Designing a minibinder against a Bacillota DUF3343 domain-containing protein

A proline on a strand sits at the centre of this site on the DUF3343 domain-containing protein from Bacillota. It is flanked by a helix bearing tryptophan and tyrosine and by a loop bearing a cysteine. All structures and binding outcomes here come from computational prediction, not measurement.

Target sequence: MVNKRAEDLVITFTVFTFPSSHHALRAEKICKEAGFPALLVPLPREISSDCGVSLVLSIEMRHKCDDLLKRVGIPVEGIYPLTREGRQARMWQRYLTGACSSI

Starting binder sequence: GEEELRREYSELLSELIEKLRRAAAGDKSVRDSIISLLERLIRVTAALARVASDAPKFMSRGLFFAEMLEQIDSWPIEKLGEHEAVVVRHLQ

Predicted complex (target, then binder):
């Protein structure tokens, strides 16, 4: 019998990278105004050794976000899958699916 | 209450900005204090996310601080300090 626990959960997200943190901040604001949950995080080491900021969305939002940022004219340097697991993955997923409580 | 938590957030963030500036200047002695400030900010943002009218803001900021903390040992001190601009412009 295979035991499955919450800490074994693996979730893939989409990560947008930008030429500067200024563009990442603009992108996050534009996504939020368009109703796309988006999360700013430090640039993941899996993607680059550079210090910077990136924008994380759920994997299914990749094409919608890409289209939106192109329409507004925000330069995107790259778009990558990013896998996370455990509590952090659950917290990111909860935020990105719009499950934020209105308490 | 919420007013006290917001004051604590602002004070911790101001301290973090100062330490990040020193880190950017090569001051290796601030790494442990930055770690402590991030841990405290994660707790305060979690508390604010439960009570504040702008709860999603504090939830996302807490996640940013958590990711900084996850990566902190993998960065040279000067690289850690480069996050100061994001903190000043976005997380205040």
């Amino acid at each position: 019998m295979v035991n499955k626990r919450a800490e074994d959960l693996v979730i893939t997200f989409t990560v947008f990278t930008f030429p500067s943190s200024h563009h990442a901040l603009r992108a996050e604001k534009i996504c939020k105004e368009a109703g796309f949950p988006a999360l700013l995080v430090p640039l993941p080491r899996e993607i680059s050794s550079d210090c910077g900021v990136s924008l994380v969305l759920s994997i299914e939002m990749r094409h919608k976000c890409d289209d939106l940022l192109k329409r507004v004219g925000i330069p995107v340097e790259g778009i990558y899958p990013l896998t996370r697991e455990g509590r952090q993955a659950r917290m990111w997923q909860r935020y990105l699916t719009g499950a934020c409580s209105s308490i | 209450g919420e007013e006290e938590l917001r004051r604590e957030y602002s004070e911790l963030l101001s301290e973090l900005i100062e330490k990040l500036r020193r880190a950017a200047a090569g001051d290796k002695s601030v790494r442990d204090s930055i770690i402590s400030l991030l841990e405290r900010l994660i707790r305060v943002t979690a508390a604010l996310a439960r009570v504040a009218s702008d709860a999603p803001k504090f939830m996302s900021r807490g996640l940013f601080f958590a990711e900084m903390l996850e990566q902190i040992d993998s960065w040279p001190i000067e690289k850690l300090g480069e996050h100061e601009a994001v903190v000043v412009r976005h997380l205040q």

At the start, binder helix 3 lays F64 and E67 against that proline, target P42, and L63 among target L39, M91, W92 and Y95. Helix 4 covers target L25, C51 and V53. Each step mutates the working design, meaning the best binder so far, and is compared with it.

1. P56R, E82K and A85P give higher predicted affinity, and all three enter the working design. In helix 3, P56 only grazes target Y95, whereas arginine lies against it and hydrogen-bonds to its backbone. In helix 4, K82 stays on target C51 and adds a backbone hydrogen bond to target S21, while P85 gains target H22. Either end of the interface could supply the gain.

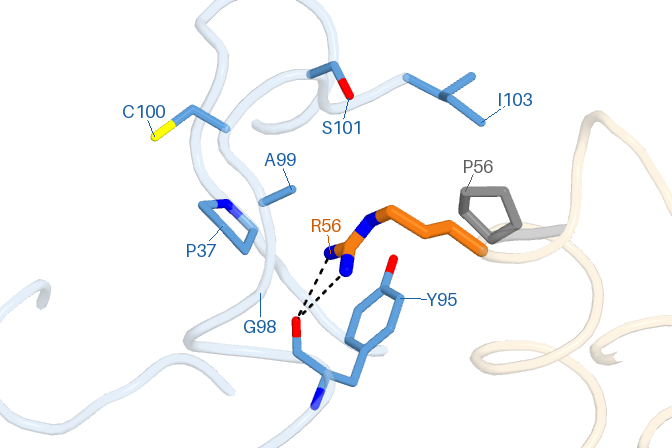
P56R near target Y95, G98 and A99, with the old side chain gray, the new one orange and target residues blue. Dashes in these pictures mark polar contacts in a single prediction; the description keeps to bonds found in a majority of the models.

2. With S60V and S74W in helix 3, predicted affinity is lower, and the pair is dropped. Valine keeps target Y95 and adds target L39, and tryptophan meets target R45 as serine does. These contacts do not explain the loss.

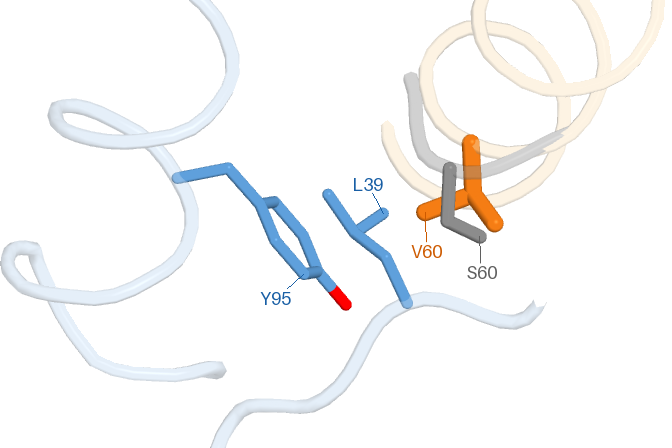
S60V beside target L39 and Y95.

3. L63R, M68F and Q71T make predicted affinity much lower and are discarded. The variant has no reliable modelled placement. M68 and Q71 only brush the target beforehand, while L63 occupies the hydrophobic patch around target W92, so burying a charge there is the likeliest cause.

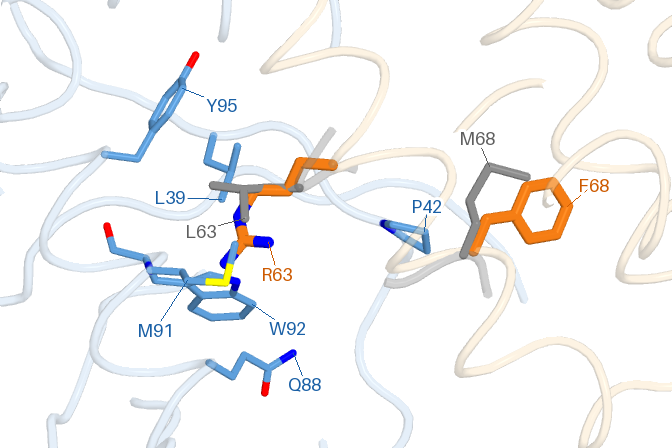
L63R and M68F with target L39, P42, M91, W92 and Y95.

4. R56A, L63M, F64W and P85N leave predicted affinity about the same, so the working design stands. Methionine keeps all of leucine's partners, and tryptophan covers target L40, V41 and P42 while adding target V53. A56 loses the bond to target Y95, and N85 leaves target H22. The mutations may each be mild, or may offset one another.

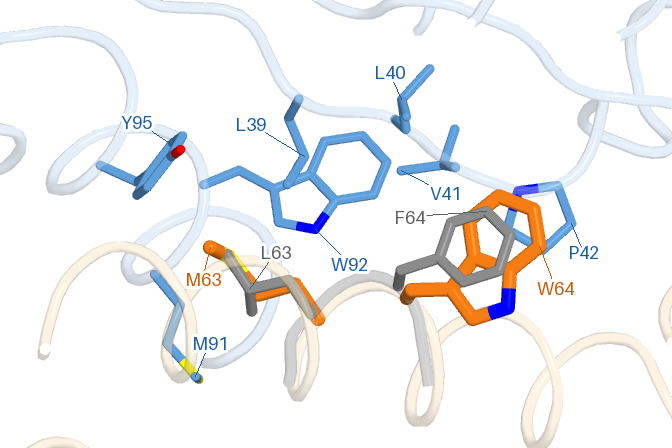
L63M and F64W against target L39 to P42 and W92.

5. After M59K, F64W, M68V and H83L, predicted affinity is much lower, and none is kept. K59 and W64 retain their predecessors' partners, and V68 settles on target P42. The clearest loss is in helix 4: H83 rests on target P42 and C51 and bonds to the backbone of target G52, but leucine only skims target C51. It may fit this loop poorly, though it is not tested alone.

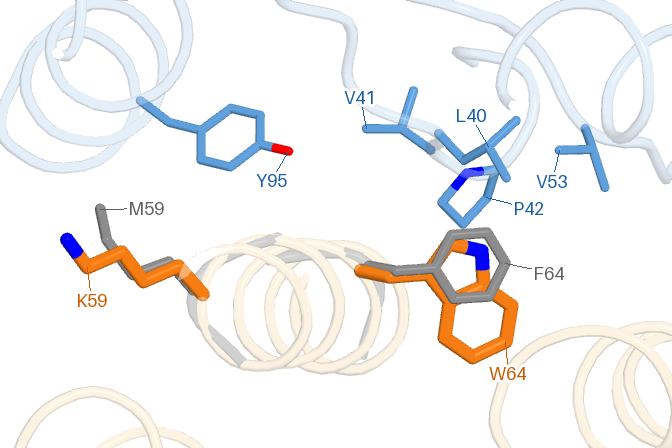
F64W and M59K with target L40 to P42, V53 and Y95.

6. M59I, S60W and K79Y lower predicted affinity and are set aside. Each reaches additional target residues, with Y79 trading a salt bridge to target D50 for a bond to its backbone and contact with target R45. However, the binder shifts, parting L63 from target W92 and breaking the R56 bond to target Y95. The added bulk may displace better contacts.

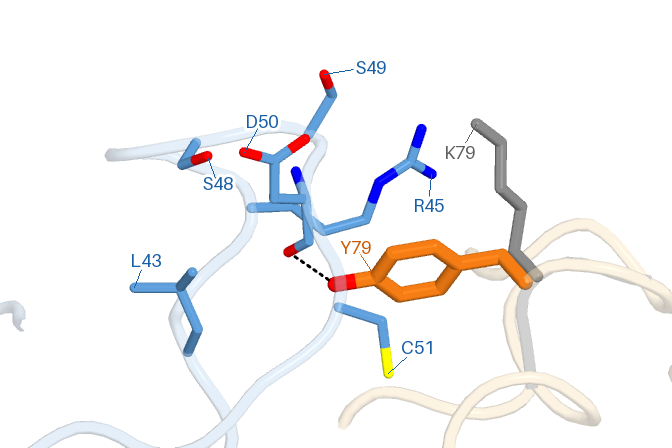
K79Y near target R45, D50 and C51, with the old binder overlaid on the new pose.

7. L63K, F64H, E67D and R89Q yield much lower predicted affinity and are not retained. No dependable bound arrangement emerges. As in step 3, a charge replaces L63, and here the ring at 64 also turns polar, both plausibly poor matches for a hydrophobic surface. Altering E67, which pairs with target R84, or R89, which lies on target L25, may contribute.

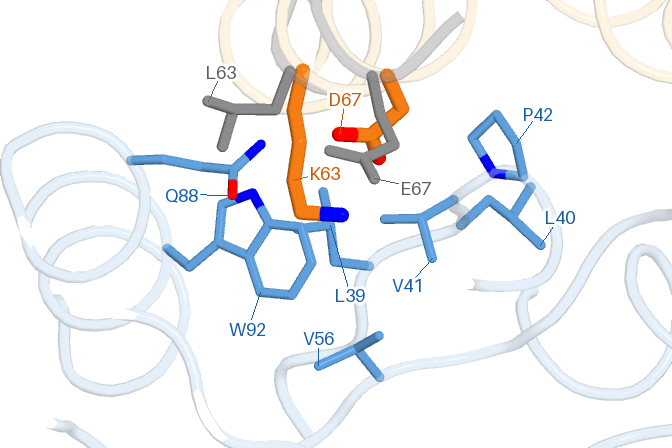
L63K and E67D overlaid on the earlier pose, near target L39, P42, Q88 and W92.

8. For K57L, E67I, S74T and K82H, predicted affinity is much lower, leaving the working design in place. I67 touches target V41, P42 and W92 but gives up glutamate's salt bridge to target R84 and hydrogen bond to target Q88. T74 nearly leaves target R45, and L57 has no lasting partner. Helix 4 also loses contacts with target S21, L25 and G52, so the damage may be spread over both helices.

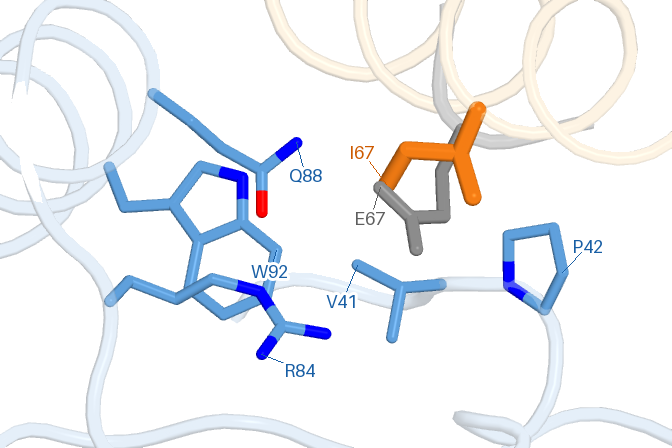
E67I among target V41, P42, R84, Q88 and W92.

9. R56I and W75L hold predicted affinity roughly level and are not adopted. Isoleucine cannot make arginine's hydrogen bond but lies against target Y95 and A99. In the binder's loop, L75 loses tryptophan's hold on target P42 and C51, while Q71 gains a bond to the backbone of target L43. The lost contacts seem minor or replaceable.

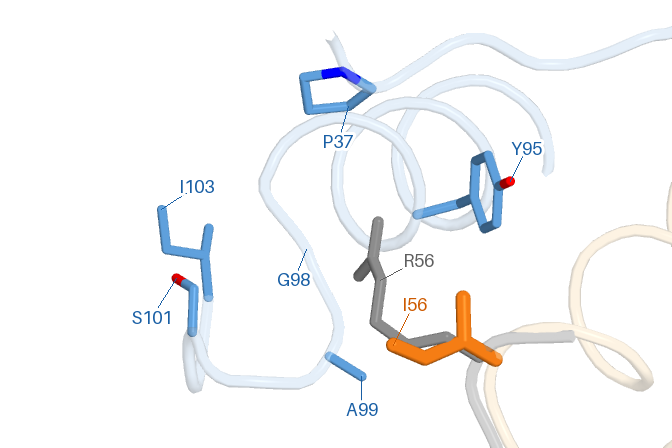
R56I beside target Y95, G98 and A99.

10. K57E and K79S bring higher predicted affinity and join the working design. K57 has no stable partner, but glutamate forms a salt bridge with target K32. Serine at 79 stays on target C51 and gives up the bridge to target D50. Replacing a like charge with an opposite one near target K32 is a plausible source of the gain, although neither mutation is isolated.

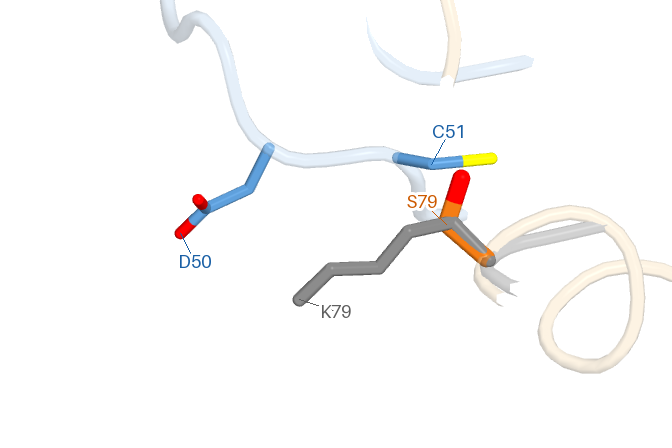
K79S next to target D50 and C51.

11. With R56A, E57K, H83E and P85A, predicted affinity is lower, and the set is dropped. E83 makes new hydrogen bonds to target S21 but abandons target P42 and C51. The bridge to target K32, the bond to target Y95 and proline's contacts with target S21 and H22 also go. The new bonds apparently fail to cover these losses.

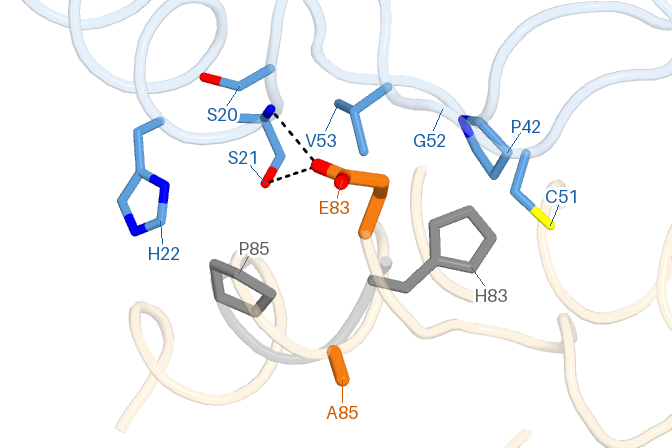
H83E and P85A with target S21, H22, P42, C51 and G52.

12. F64A and H83V result in much lower predicted affinity and are discarded. Alanine scarcely reaches target L40, V41 and P42, which phenylalanine covers, and valine keeps target P42 but loses target C51 and G52. Removing both rings probably leaves the centre of the interface underfilled.

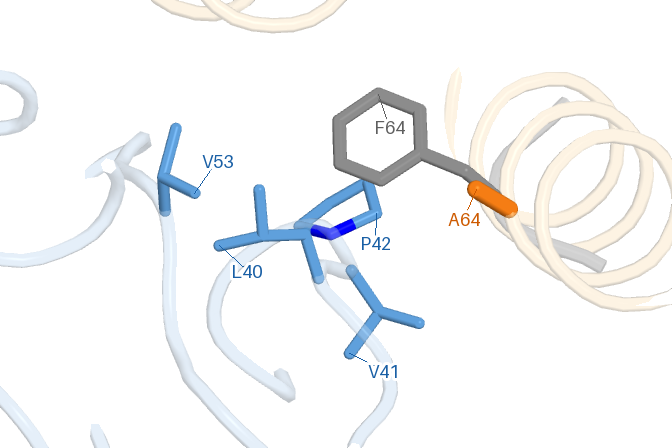
F64A facing target L40, V41, P42 and V53.

13. E15Q, A55G, E67M and H90F give higher predicted affinity, and all four are carried forward. Only position 67 is in steady contact: methionine exchanges the polar links to target R84 and Q88 for a hydrophobic seat on target V41, P42, P44 and W92. Binder E70 takes over target Q88, and Q71 engages target L43 and P44. Flexible methionine may fit better than the branched isoleucine of step 8, which misses target P44, but the accompanying mutations differ.

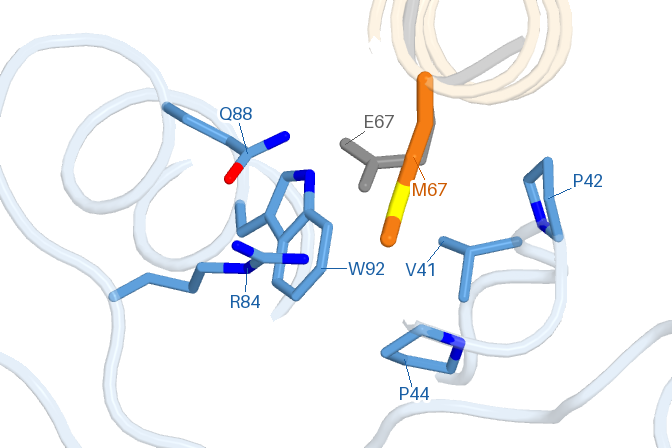
E67M among target V41, P42, P44, R84, Q88 and W92.

14. After L63F and S79I, predicted affinity is much lower, and neither is kept. Phenylalanine loses target M91 and picks up target V41 and Y95, while I79 remains on target C51. The binder moves, pulling R56 off target Y95. A rigid ring may be too bulky for a patch that accepts leucine and methionine, though I79 could share the blame.

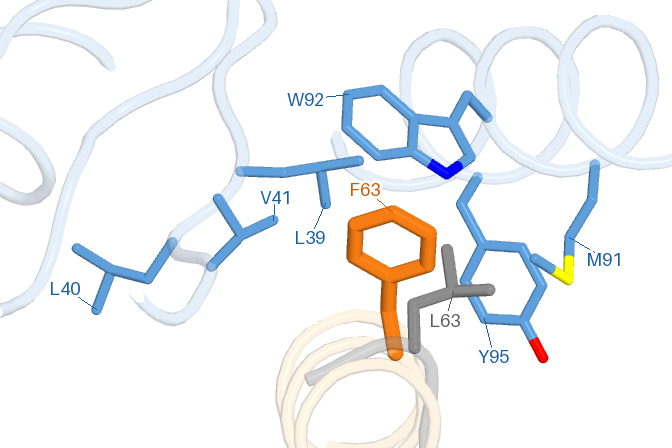
L63F among target L39, V41, M91, W92 and Y95.

15. A49S and F64Y leave predicted affinity essentially unchanged, and the working design stands. Position 49, in helix 2, has no steady contact either way. Tyrosine loses target V53 but still covers target L40, V41 and P42, which appears sufficient. The H83 bond to target G52 lapses with no evident cost, as in steps 4 and 9.

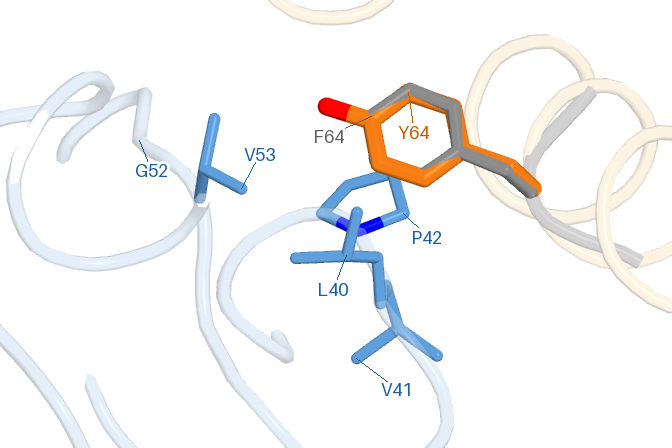
F64Y with target L40 to P42, G52 and V53.

16. For F64W and S79D, predicted affinity is similar, so neither is adopted. Tryptophan meets the same target residues as phenylalanine, and aspartate stays on target C51. Some contacts with target S21, H22 and P42 slip elsewhere, but position 64 again seems to accept a larger ring.

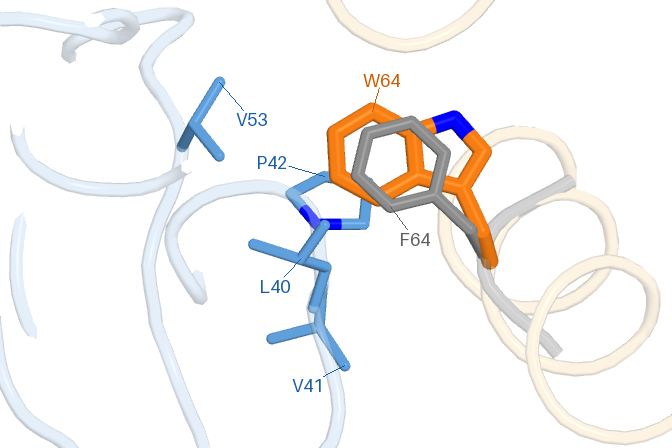
F64W over target L40, V41, P42 and V53.

17. S14A, R56A and P85A make little difference to predicted affinity and are not retained. A56 loses the hydrogen bonds to the backbone of target Y95, G98 and A99, A85 only grazes target S21, H22 and L25, and position 14 has no steady partner. These edge contacts may add little, or new M59 contacts with target M91 and C100 may compensate.

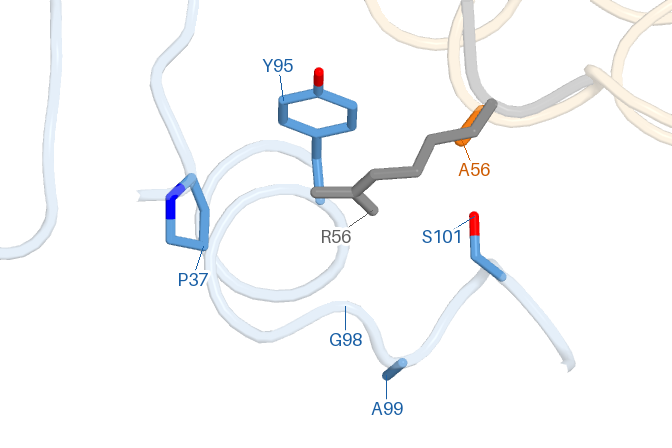
R56A near target Y95, G98 and A99.

18. With R56K, E70D and S79A, predicted affinity stays about level, and the working design is unchanged. Lysine keeps target Y95 and A99 and bonds to the latter's backbone. The shorter D70 loses target Q88, while A79 still touches target C51. The lost hydrogen bonds appear dispensable.

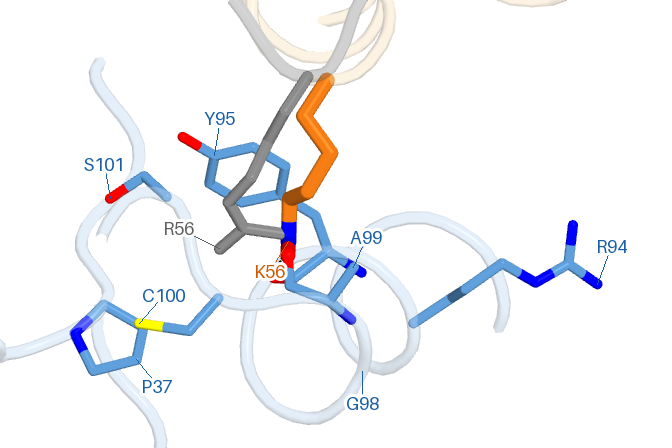
R56K beside target Y95, G98 and A99.

The best design is the one from step 13, with much higher predicted affinity than the start and a confidently modelled interface. It carries E15Q, A55G, P56R, K57E, E67M, K79S, E82K, A85P and H90F.

Final binder sequence: GEEELRREYSELLSQLIEKLRRAAAGDKSVRDSIISLLERLIRVTAALARVASDGREFMSRGLFFAMMLEQIDSWPIESLGKHEPVVVRFLQ

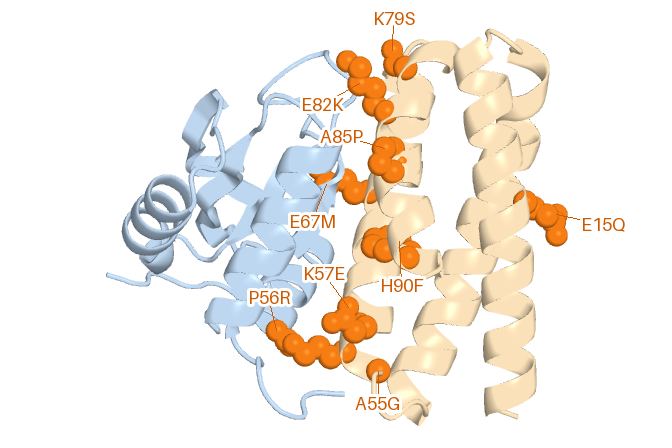
The final complex, with the target pale blue, the binder pale orange and side chains that differ from the start as orange spheres.

The predictions favor a hydrophobic face on binder helix 3, although every step combines mutations, so individual roles are inferred. Position 63 suits leucine or methionine against target L39, M91 and W92. Position 64 suits phenylalanine, tyrosine or tryptophan over target L40 to P42, and methionine at 67 extends the cover to target P44. In helix 4, histidine is favored at 83, probably more for its fit against target P42 and C51 than for its hydrogen bond.

At the rim, the predictions favor glutamate at binder position 57, opposite target K32, and a small residue at 79, while 56, 70, 75 and 85 tolerate change. They weigh against a positive charge or an aromatic ring at 63, alanine at 64, replacing H83, and extra bulk at 60 or large hydrophobic residues at 79, even where these add contacts.